# Swapping side chains on a minibinder for adenine phosphoribosyltransferase

A phenylalanine sits on a helix of Lachancea adenine phosphoribosyltransferase, offering its aromatic ring to whatever settles beside it. Our starting design, a 68-residue minibinder, rests side chains from two helices against that ring.

The target sequence: MSMESLAQELRSALHQYPNFPSKGILFEDFLPIFRSPQLFGKMVQAFKQHFESKFRDTKIDYIVALEARGFLFAPAVALEIGAGFVPVRKHGKLPGECVHATYTKEYGEDVFDIQIESIPEGSNVVIMDDIIATGGSALAAGELVEKLGANILEFSFFMELDFLKGRERLQAPVFTLLTGQEHALQ

The starting binder: GEEAIAEASRQYFQAIPYILPDRDPQEFLAAPEEQVRKILKAGGATDEQIETILKLHRAARELAARQQ

Predicted complex (target, then binder):
């Protein structure tokens, strides 16, 4: 199945919730994908096909993902491509010794952790999450991976808010499966 | 034009749940721009991203005012 066909089928499966969480909002929910083994399998297949095409001669050693929604699919992708899975979590949520990163420590609580022994130096890593908006959390995850001495091959997302240009902040190339979100409030 | 304002308002309501998941976008719409800027900065937005979001915020406020 072509990447374009996979992406279109997955986009059609998004559930739109008008007026959630409040009036005037159209929220796009990707959770219905996970309720269908066929759709979930196609989501994983789409990322696998992309990685096999782009990184034909390079092994991806680890998939690193951010909580919480990145955890819904990134381990399945890691398993399917034969990579390890490593979580990035908000500060204080991981046991053992961690390294930390923040993009606004003095302004908030956006401090992220990765376990110091999770990724050997020199490993090839892809960082995954469900959506890129401002790019702040992804940038912090990239900093964590760099502090461990690993190589970021790509940031890979399911969705993107293009108008925020968050991808321009990131330390490596960006792939988004469903680029250019449709507006359904017509 | 009015179509540009409506589009910008849609982008505002699309973005805020992902940028500020702990905030009600309608309640946040009423906040002064100085407060909006501080909250977005604390959430990790760049100055350029903050200006983009503030333009959307103004459009959303303008559309709401026209519909009264």
């Amino acid at each position: 199945m072509s990447m374009e066909s996979l992406a279109q089928e997955l986009r059609s499966a998004l559930h739109q919730y008008p007026n959630f969480p409040s009036k005037g909002i159209l929220f796009e929910d990707f959770l219905p994908i996970f309720r269908s083994p066929q759709l979930f399998g196609k989501m994983v297949q789409a990322f696998k096909q992309h990685f096999e095409s782009k990184f034909r001669d390079t092994k991806i050693d680890y998939i690193v993902a951010l909580e919480a929604r990145g955890f819904l699919f990134a381990p399945a992708v890691a398993l399917e491509i034969g990579a390890g899975f490593v979580p990035v979590r908000k500060h204080g949520k991981l046991p053992g010794e961690c390294v930390h990163a923040t993009y606004t420590k003095e302004y908030g609580e956006d401090v992220f952790d990765i376990q110091i022994e999770s990724i050997p130096e020199g490993s090839n890593v892809v960082i995954m999450d469900d959506i890129i908006a401002t790019g702040g959390s992804a940038l912090a995850a990239g900093e964590l991976v760099e502090k461990l001495g690993a190589n970021i091959l790509e940031f890979s997302f399911f969705m993107e808010l293009d108008f925020l240009k968050g991808r321009e902040r990131l330390q490596a190339p960006v792939f988004t499966l469903l680029t250019g979100q449709e507006h359904a409030l017509q | 034009g009015e179509e540009a304002i409506a589009e910008a308002s849609r982008q505002y309501f699309q973005a805020i749940p992902y940028i500020l998941p702990d905030r009600d976008p309608q309640e946040f719409l009423a906040a002064p721009e100085e407060q909006v800027r501080k909250i977005l900065k604390a959430g990790g937005a760049t100055d350029e991203q903050i200006e983009t979001i503030l333009k959307l915020h103004r459009a959303a406020r303008e559309l709401a005012a026209r519909q009264q």

All structures here are modeled, so every effect on binding is a prediction rather than a measurement.

The ring belongs to the target's Phe163, and the binder meets it with Gln11, Ala15 and Leu56. Each step makes one or more swaps in the current lead, the best binder so far, and is judged against it.

## Ala15Glu + Gln49Gly + Thr52Asn

Suppose these swaps were present. Would the binder become a poorer one? Yes, it is predicted to be far poorer, with no reliable bound pose.

Ala15 lies against the target's Phe163, an awkward place for a charge. Gln49 hydrogen-bonds to the target's Arg169 and the backbone of Thr134 and Leu164, which glycine's missing side chain cannot do. Thr52 only grazes Phe163. Any of the swaps could contribute.

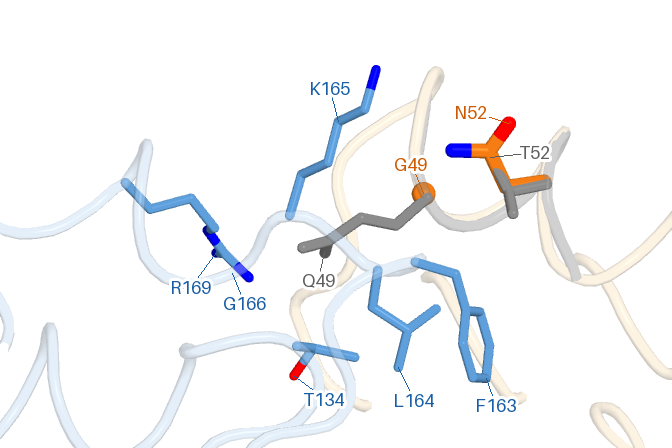
Gln49Gly and Thr52Asn overlaid on the earlier pose near target Thr134, Phe163 and Arg169, with old side chains gray, new ones orange and target residues blue. In every panel, a dashed line is a polar contact in that particular model; the text goes by what most predictions agree on, which may be fewer bonds.

## Pro17Phe

Which direction does affinity move with Pro17Phe? Nowhere much; the prediction stays put.

Pro17 has no lasting contact, while phenylalanine reaches the target's Phe27. Pairing aromatic rings looks sensible, but here it earns nothing clear, and the starting design remains the lead.

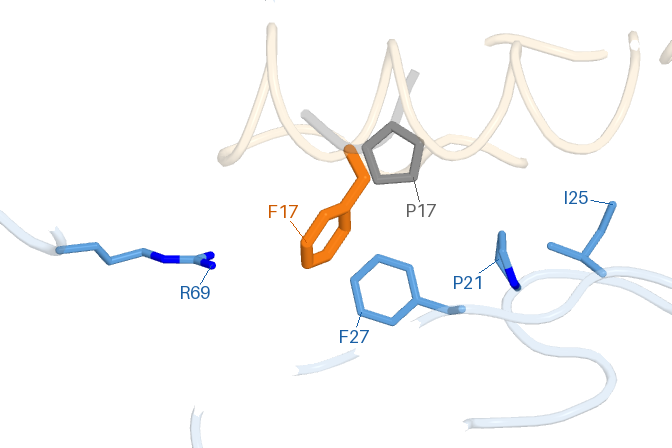
Pro17Phe beside target Pro21, Ile25 and Phe27.

## Gly43Ala

What does Gly43Ala do to affinity? It raises it in the model, and the swap is carried forward.

Either residue only brushes the target's Tyr103 and Thr104. Farther away, the binder's Arg10 picks up target Ile25, and its Phe13 picks up Pro21. Alanine favors helices more than glycine does, so it may help by steadying the binder's third helix.

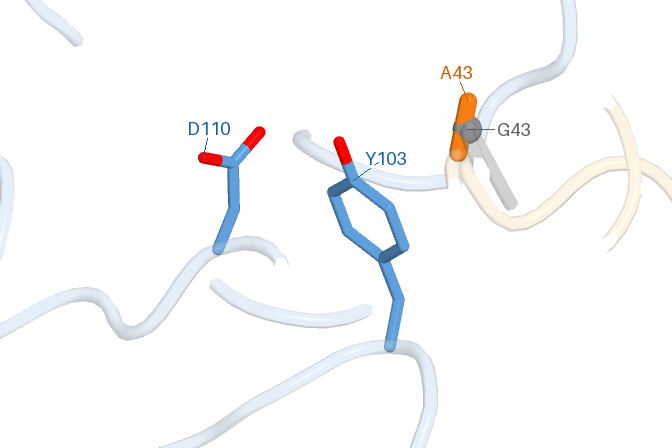
Gly43Ala near target Tyr103 and Asp110.

## Gln67Leu

How does Gln67Leu affect the bound state? Its predicted stability is essentially unaltered, so the lead stays.

Near the binder's tail, glutamine and leucine alike just skim the target's Lys23. A greasier side chain probably has little to bury here.

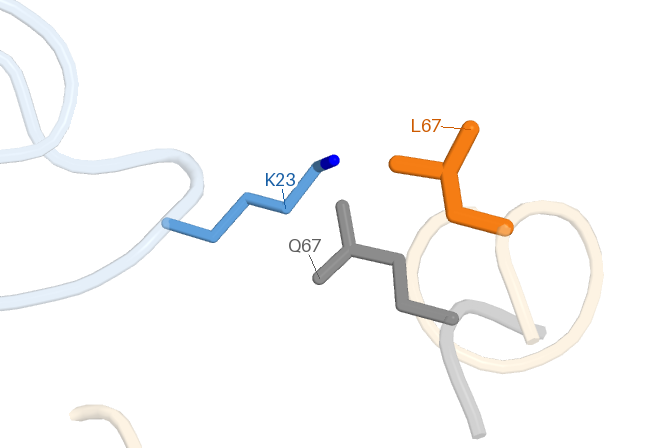
Gln67Leu next to target Lys23.

## Arg10Ile + Ile53Gln + Gln67Glu

In what direction, if any, would this set move binding? Steeply downward, by prediction, and the binder finds no convincing placement.

Arg10, which rests on the target's Ile25, loses its length and charge. Ile53 covers the target's Leu164, a hydrophobic pairing that polar glutamine probably suits less well. Position 67 is peripheral, though the effects cannot be separated.

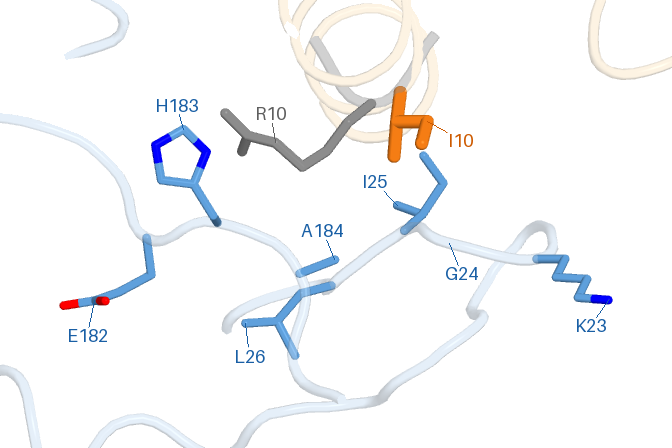
Arg10Ile overlaid on the earlier pose, near target Ile25, Leu26 and His183.

## Ala15Lys + Ile19Tyr + Ala45Met

Would the binder be poorer with these swaps? Yes, much poorer in the model, which cannot dock it with confidence.

Every swap adds bulk: Ala15 faces the target's Phe163, Ile19 sits on Thr134, and Ala45 lies at the edge of Thr134 and Arg169. Crowding is a plausible cause, as is another charge beside the ring.

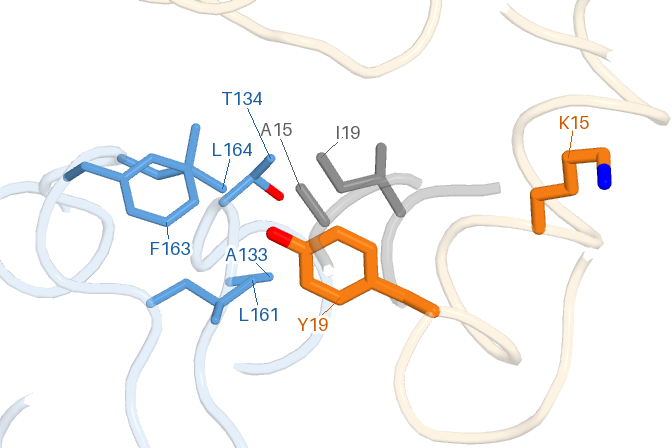
Ile19Tyr and Ala15Lys overlaid on the earlier pose, by target Thr134, Phe163 and Leu164.

## Arg10Phe + Phe13Tyr + Ala15Lys

Which way does affinity go with this trio? Sharply down, the prediction says, with no dependable pose.

Arg10 and Phe13 both lean on the target's Ile25, and Phe13 also meets Pro21. The swaps remove a charge from the first and add a hydroxyl to the second. Lysine at 15 is again a suspect, but is never tested alone.

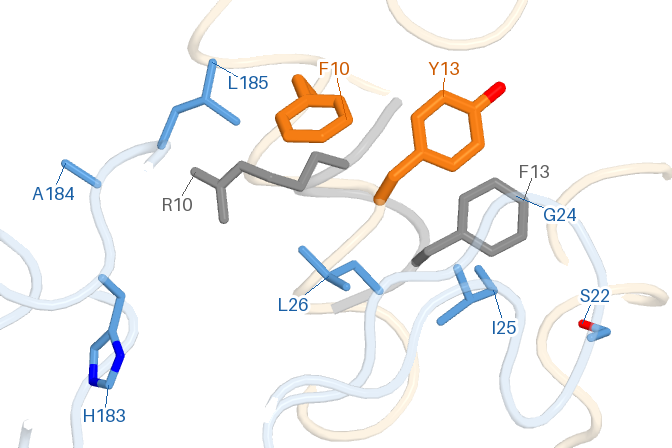
Arg10Phe and Phe13Tyr near target Gly24, Ile25 and Leu26.

## Ser9Glu + Arg10His + Gln11Phe

What do these neighboring swaps do to affinity? They lower the computed affinity greatly, leaving the pose uncertain.

Ser9 hardly reaches the target's Ile25, Arg10 lies against it, and Gln11 rests on Phe163. Rigid rings may fit less well than the flexible chains at 10 and 11, but without a trustworthy structure that is conjecture.

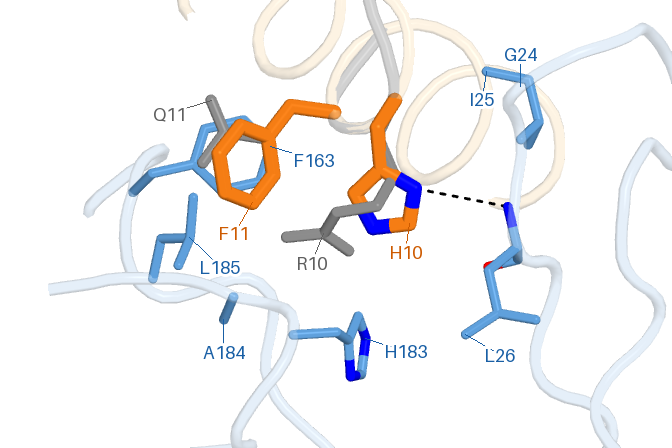
Arg10His and Gln11Phe near target Ile25, Phe163 and His183.

## Glu7Gln + Gln11Gly + Ala42Phe

What is the impact of these swaps on the bound state? It is predicted to be destabilized, and the lead is unchanged.

Position 7 loses its hydrogen bond to the target's His183, and Gly11 all but lets go of Phe163. Phe42 gains packing on the target's Tyr107 and Gly108, plus a backbone hydrogen bond to Lys105. Those gains apparently fail to cover the losses along the first helix.

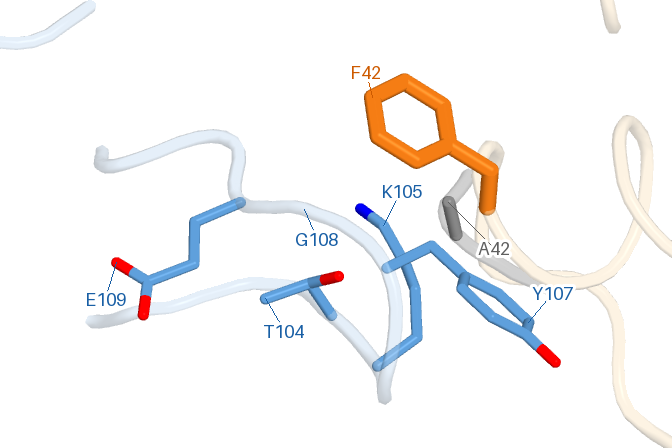
Ala42Phe beside target Lys105, Tyr107 and Gly108.

## Glu7Ile + Phe13Met + Leu56Phe

Where, if anywhere, would these swaps move binding? Downward, according to the model, so they are dropped.

The pose shifts. Ile7 touches the target's His183 without the former hydrogen bond. Met13 trades the target's Pro21 and Ile25 for Gly24 and a backbone bond with Leu26, while Phe56 stays on Phe163. The binder's Ile19 also leaves target Thr134. No single cause stands out.

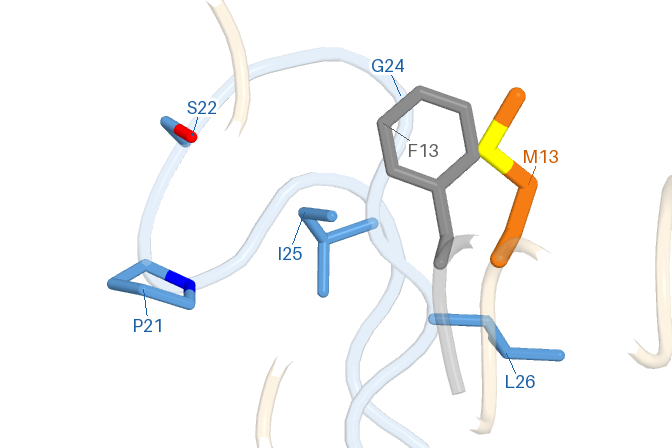
Phe13Met near target Pro21, Gly24, Ile25 and Leu26.

## Glu7Leu + Gln11Arg + Pro17Phe

Suppose the binder carried these swaps. Would it bind more poorly? No, it is predicted to bind far better, and it becomes the current lead.

The pose shifts here too. Leu7 gives up the hydrogen bond to the target's His183 and packs against Glu182. Arg11 keeps Phe163 and forms a salt bridge with Glu182: its long stem suits the ring, and its charged tip suits the acid. Phe17 now spans the target's Pro21, Ile25 and Phe27. Since Pro17Phe alone changed little earlier, the swaps may work together.

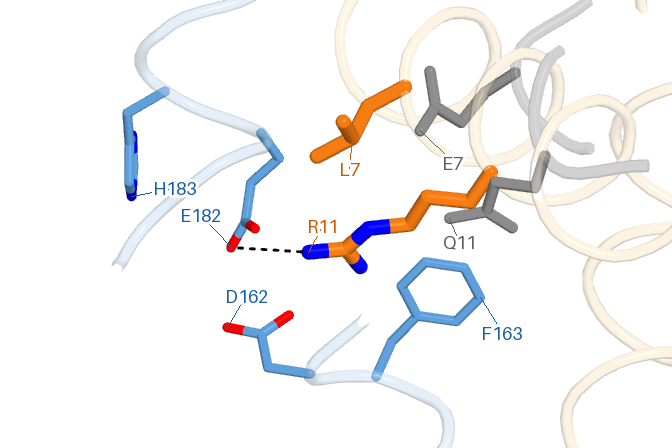
Gln11Arg and Glu7Leu beside target Phe163, Glu182 and His183.

## Gln14Arg + Leu54Ile + Lys55Arg

Which direction does affinity take with this combination? None to speak of; the predicted value holds, and so does the lead.

Position 14 exchanges packing on the target's Leu161 for salt bridges with Glu28 and Glu182. Positions 54 and 55 stay clear of the target. Charged groups must shed water to pair up, which may explain the lack of gain.

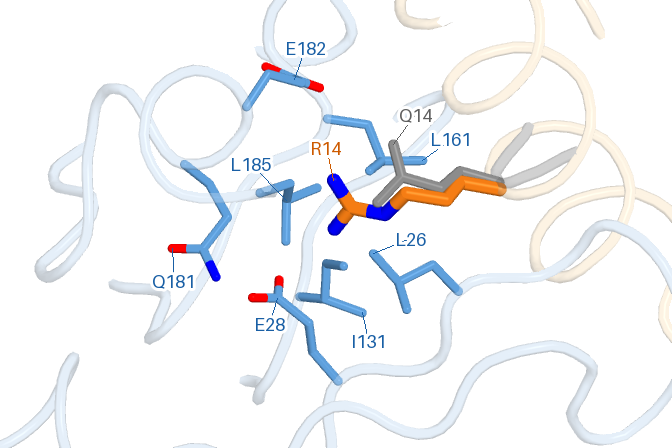
Gln14Arg among target Glu28, Leu161 and Glu182.

## Arg10Glu + Phe13Trp + Gln49Tyr

What does this set do to affinity? The model has it falling a long way, with no credible bound arrangement.

Arg10 packs on the target's Leu26 and Leu185 and hydrogen-bonds to the backbone of Glu182, so glutamate brings a negative charge near an acid. Tryptophan needs more room than Phe13 against the target's Gly24 and Ile25. Tyrosine is unlikely to reproduce Gln49's bonds to the target backbone.

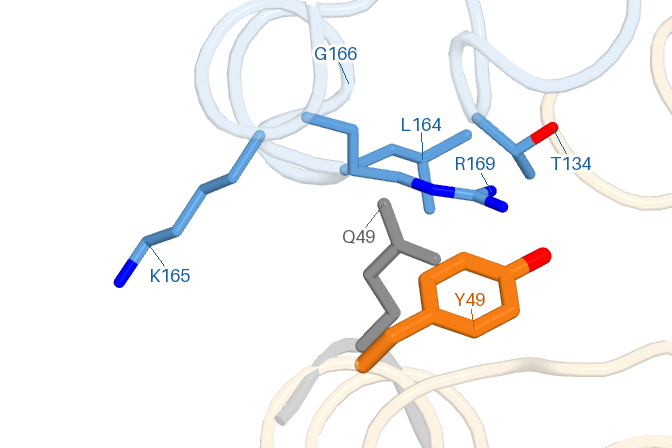
Gln49Tyr near target Thr134, Leu164 and Arg169.

## Gln14Ala + Thr46Tyr + Thr52Asn

How does the bound state fare with these swaps? It is computed to be less stable, and they are set aside.

Ala14 touches the target's Gln181 instead of Leu161. Tyr46 keeps target Arg169 and adds a hydrogen bond to the backbone of Lys165, while Asn52 remains marginal. The likelier costs lie elsewhere: binder Arg11 loses its salt bridge to Glu182, and binder Ala15 slips off Phe163.

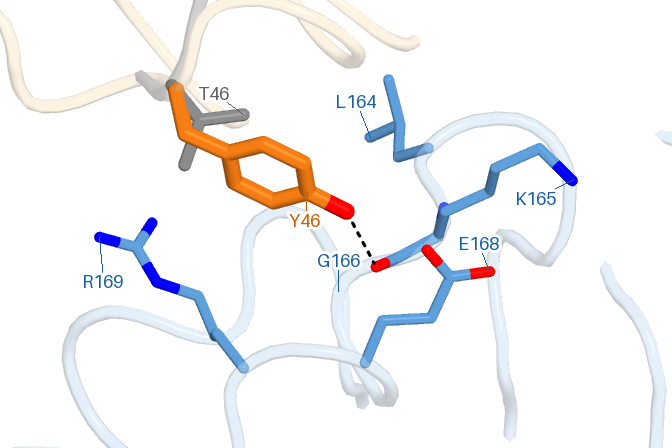
Thr46Tyr beside target Lys165 and Arg169.

## Gln14Arg + Phe17Pro + Leu54Ile

In what direction, if any, would these swaps push binding? Downward, as modeled, so the lead stands.

Arg14 packs on the target's Leu161, as glutamine did, and Ile54 stays out of contact. Proline abandons the target's Pro21, Ile25 and Phe27. The other two swaps appeared earlier in a neutral set, which points to losing Phe17 as the probable cause. That ring seems to matter in the shifted pose.

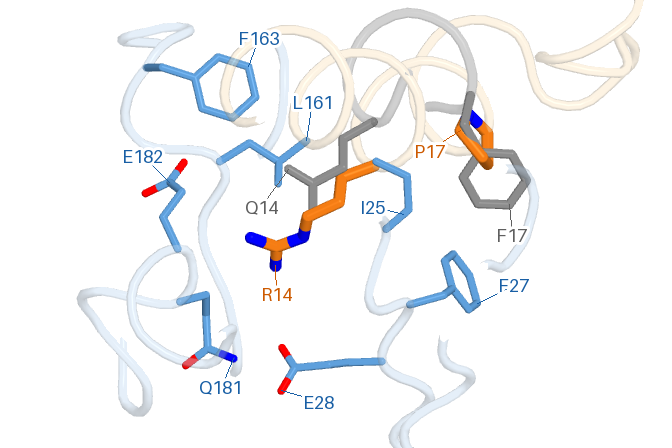
Gln14Arg and Phe17Pro near target Ile25, Phe27 and Leu161.

## Gln14Arg + Ala45Pro + Glu48Lys

Would these swaps make for a poorer binder? No, a better one is predicted, and all three join the lead.

Arg14 moves from the target's Leu161 to Leu185 and Glu182, forming a salt bridge with the latter. Positions 45 and 48 previously had no lasting contact. Now Pro45 rests on the target's Thr134, perhaps stiffening its own loop, and Lys48 pairs with target Glu168, which glutamate would repel. Gln14Arg brought no gain in earlier company, so its partners may matter more, though neither is isolated.

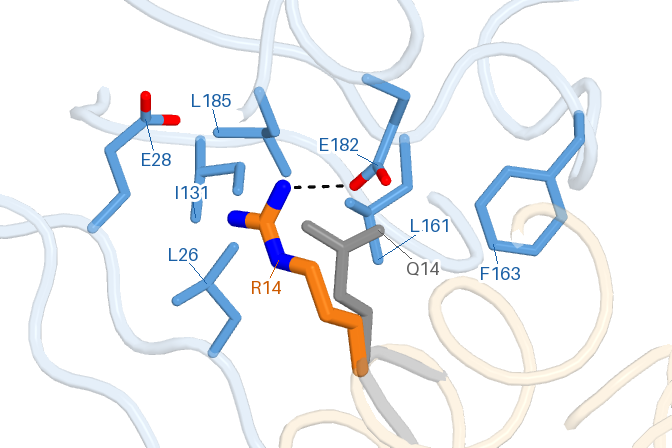
Gln14Arg near target Leu161, Glu182 and Leu185.

## Phe13Gln + Arg23Ile + Leu56Met

Which way does affinity move with these swaps? Far downward in the prediction, and they are not kept.

Gln13 stays on the target's Gly24 and Ile25 and hydrogen-bonds to their backbone, but offers no ring. Ile23 forfeits arginine's salt bridge with target Glu106 and hydrogen bond to Tyr107. Met56 still meets Phe163. The lost ring and lost charge are both plausible causes.

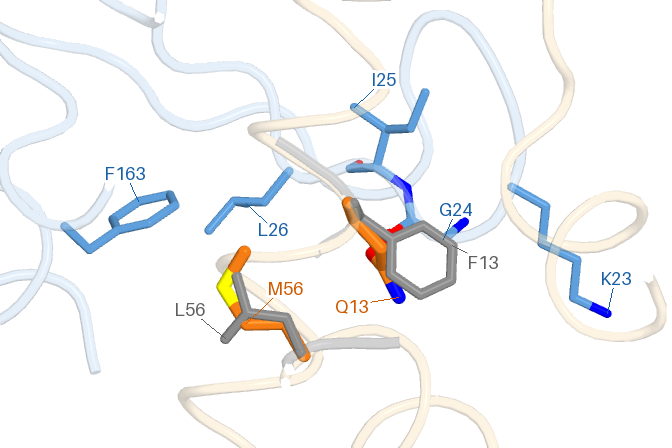
Phe13Gln and Leu56Met with target Gly24, Ile25 and Phe163.

## What this target wants

The best design overall carries Glu7Leu + Gln11Arg + Gln14Arg + Pro17Phe + Gly43Ala + Ala45Pro + Glu48Lys. It is predicted to bind far better than the start, with a confidently modeled interface.

Its sequence: GEEAIALASRRYFRAIFYILPDRDPQEFLAAPEEQVRKILKAAGPTDKQIETILKLHRAARELAARQQ

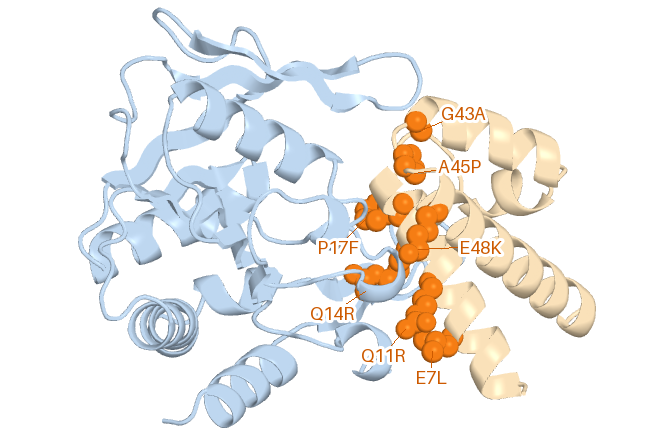
The final complex, with the target pale blue, the binder pale orange and side chains that differ from the start as orange spheres.

The predictions favor hydrophobic cover for the target's nonpolar patches. Binder Phe13 and Phe17 share the target's Ile25, with Phe17 extending to Pro21 and Phe27. Ala15, Leu56 and Arg11 surround the target's Phe163, while binder Tyr18 covers Ile131 and Leu161, and binder Ile53 covers Leu164.

They also favor long, positive side chains near the target's acids: Arg14 at Glu182, Arg23 at Glu106 and Lys48 at Glu168. Binder Arg10 and Arg11 supply hydrogen bonds to the target's Leu185 backbone and His183, respectively. Gln49's amide ties into the target's Thr134, Leu164 and Arg169, and alanine is preferred to glycine at binder position 43.

The models argue against putting a charge at 15, replacing Arg10, Phe13 or Gln49, and removing Phe17 or Arg23, although all these warnings come from combined swaps. The swaps tried at 54, 55 and 67 show no predicted benefit.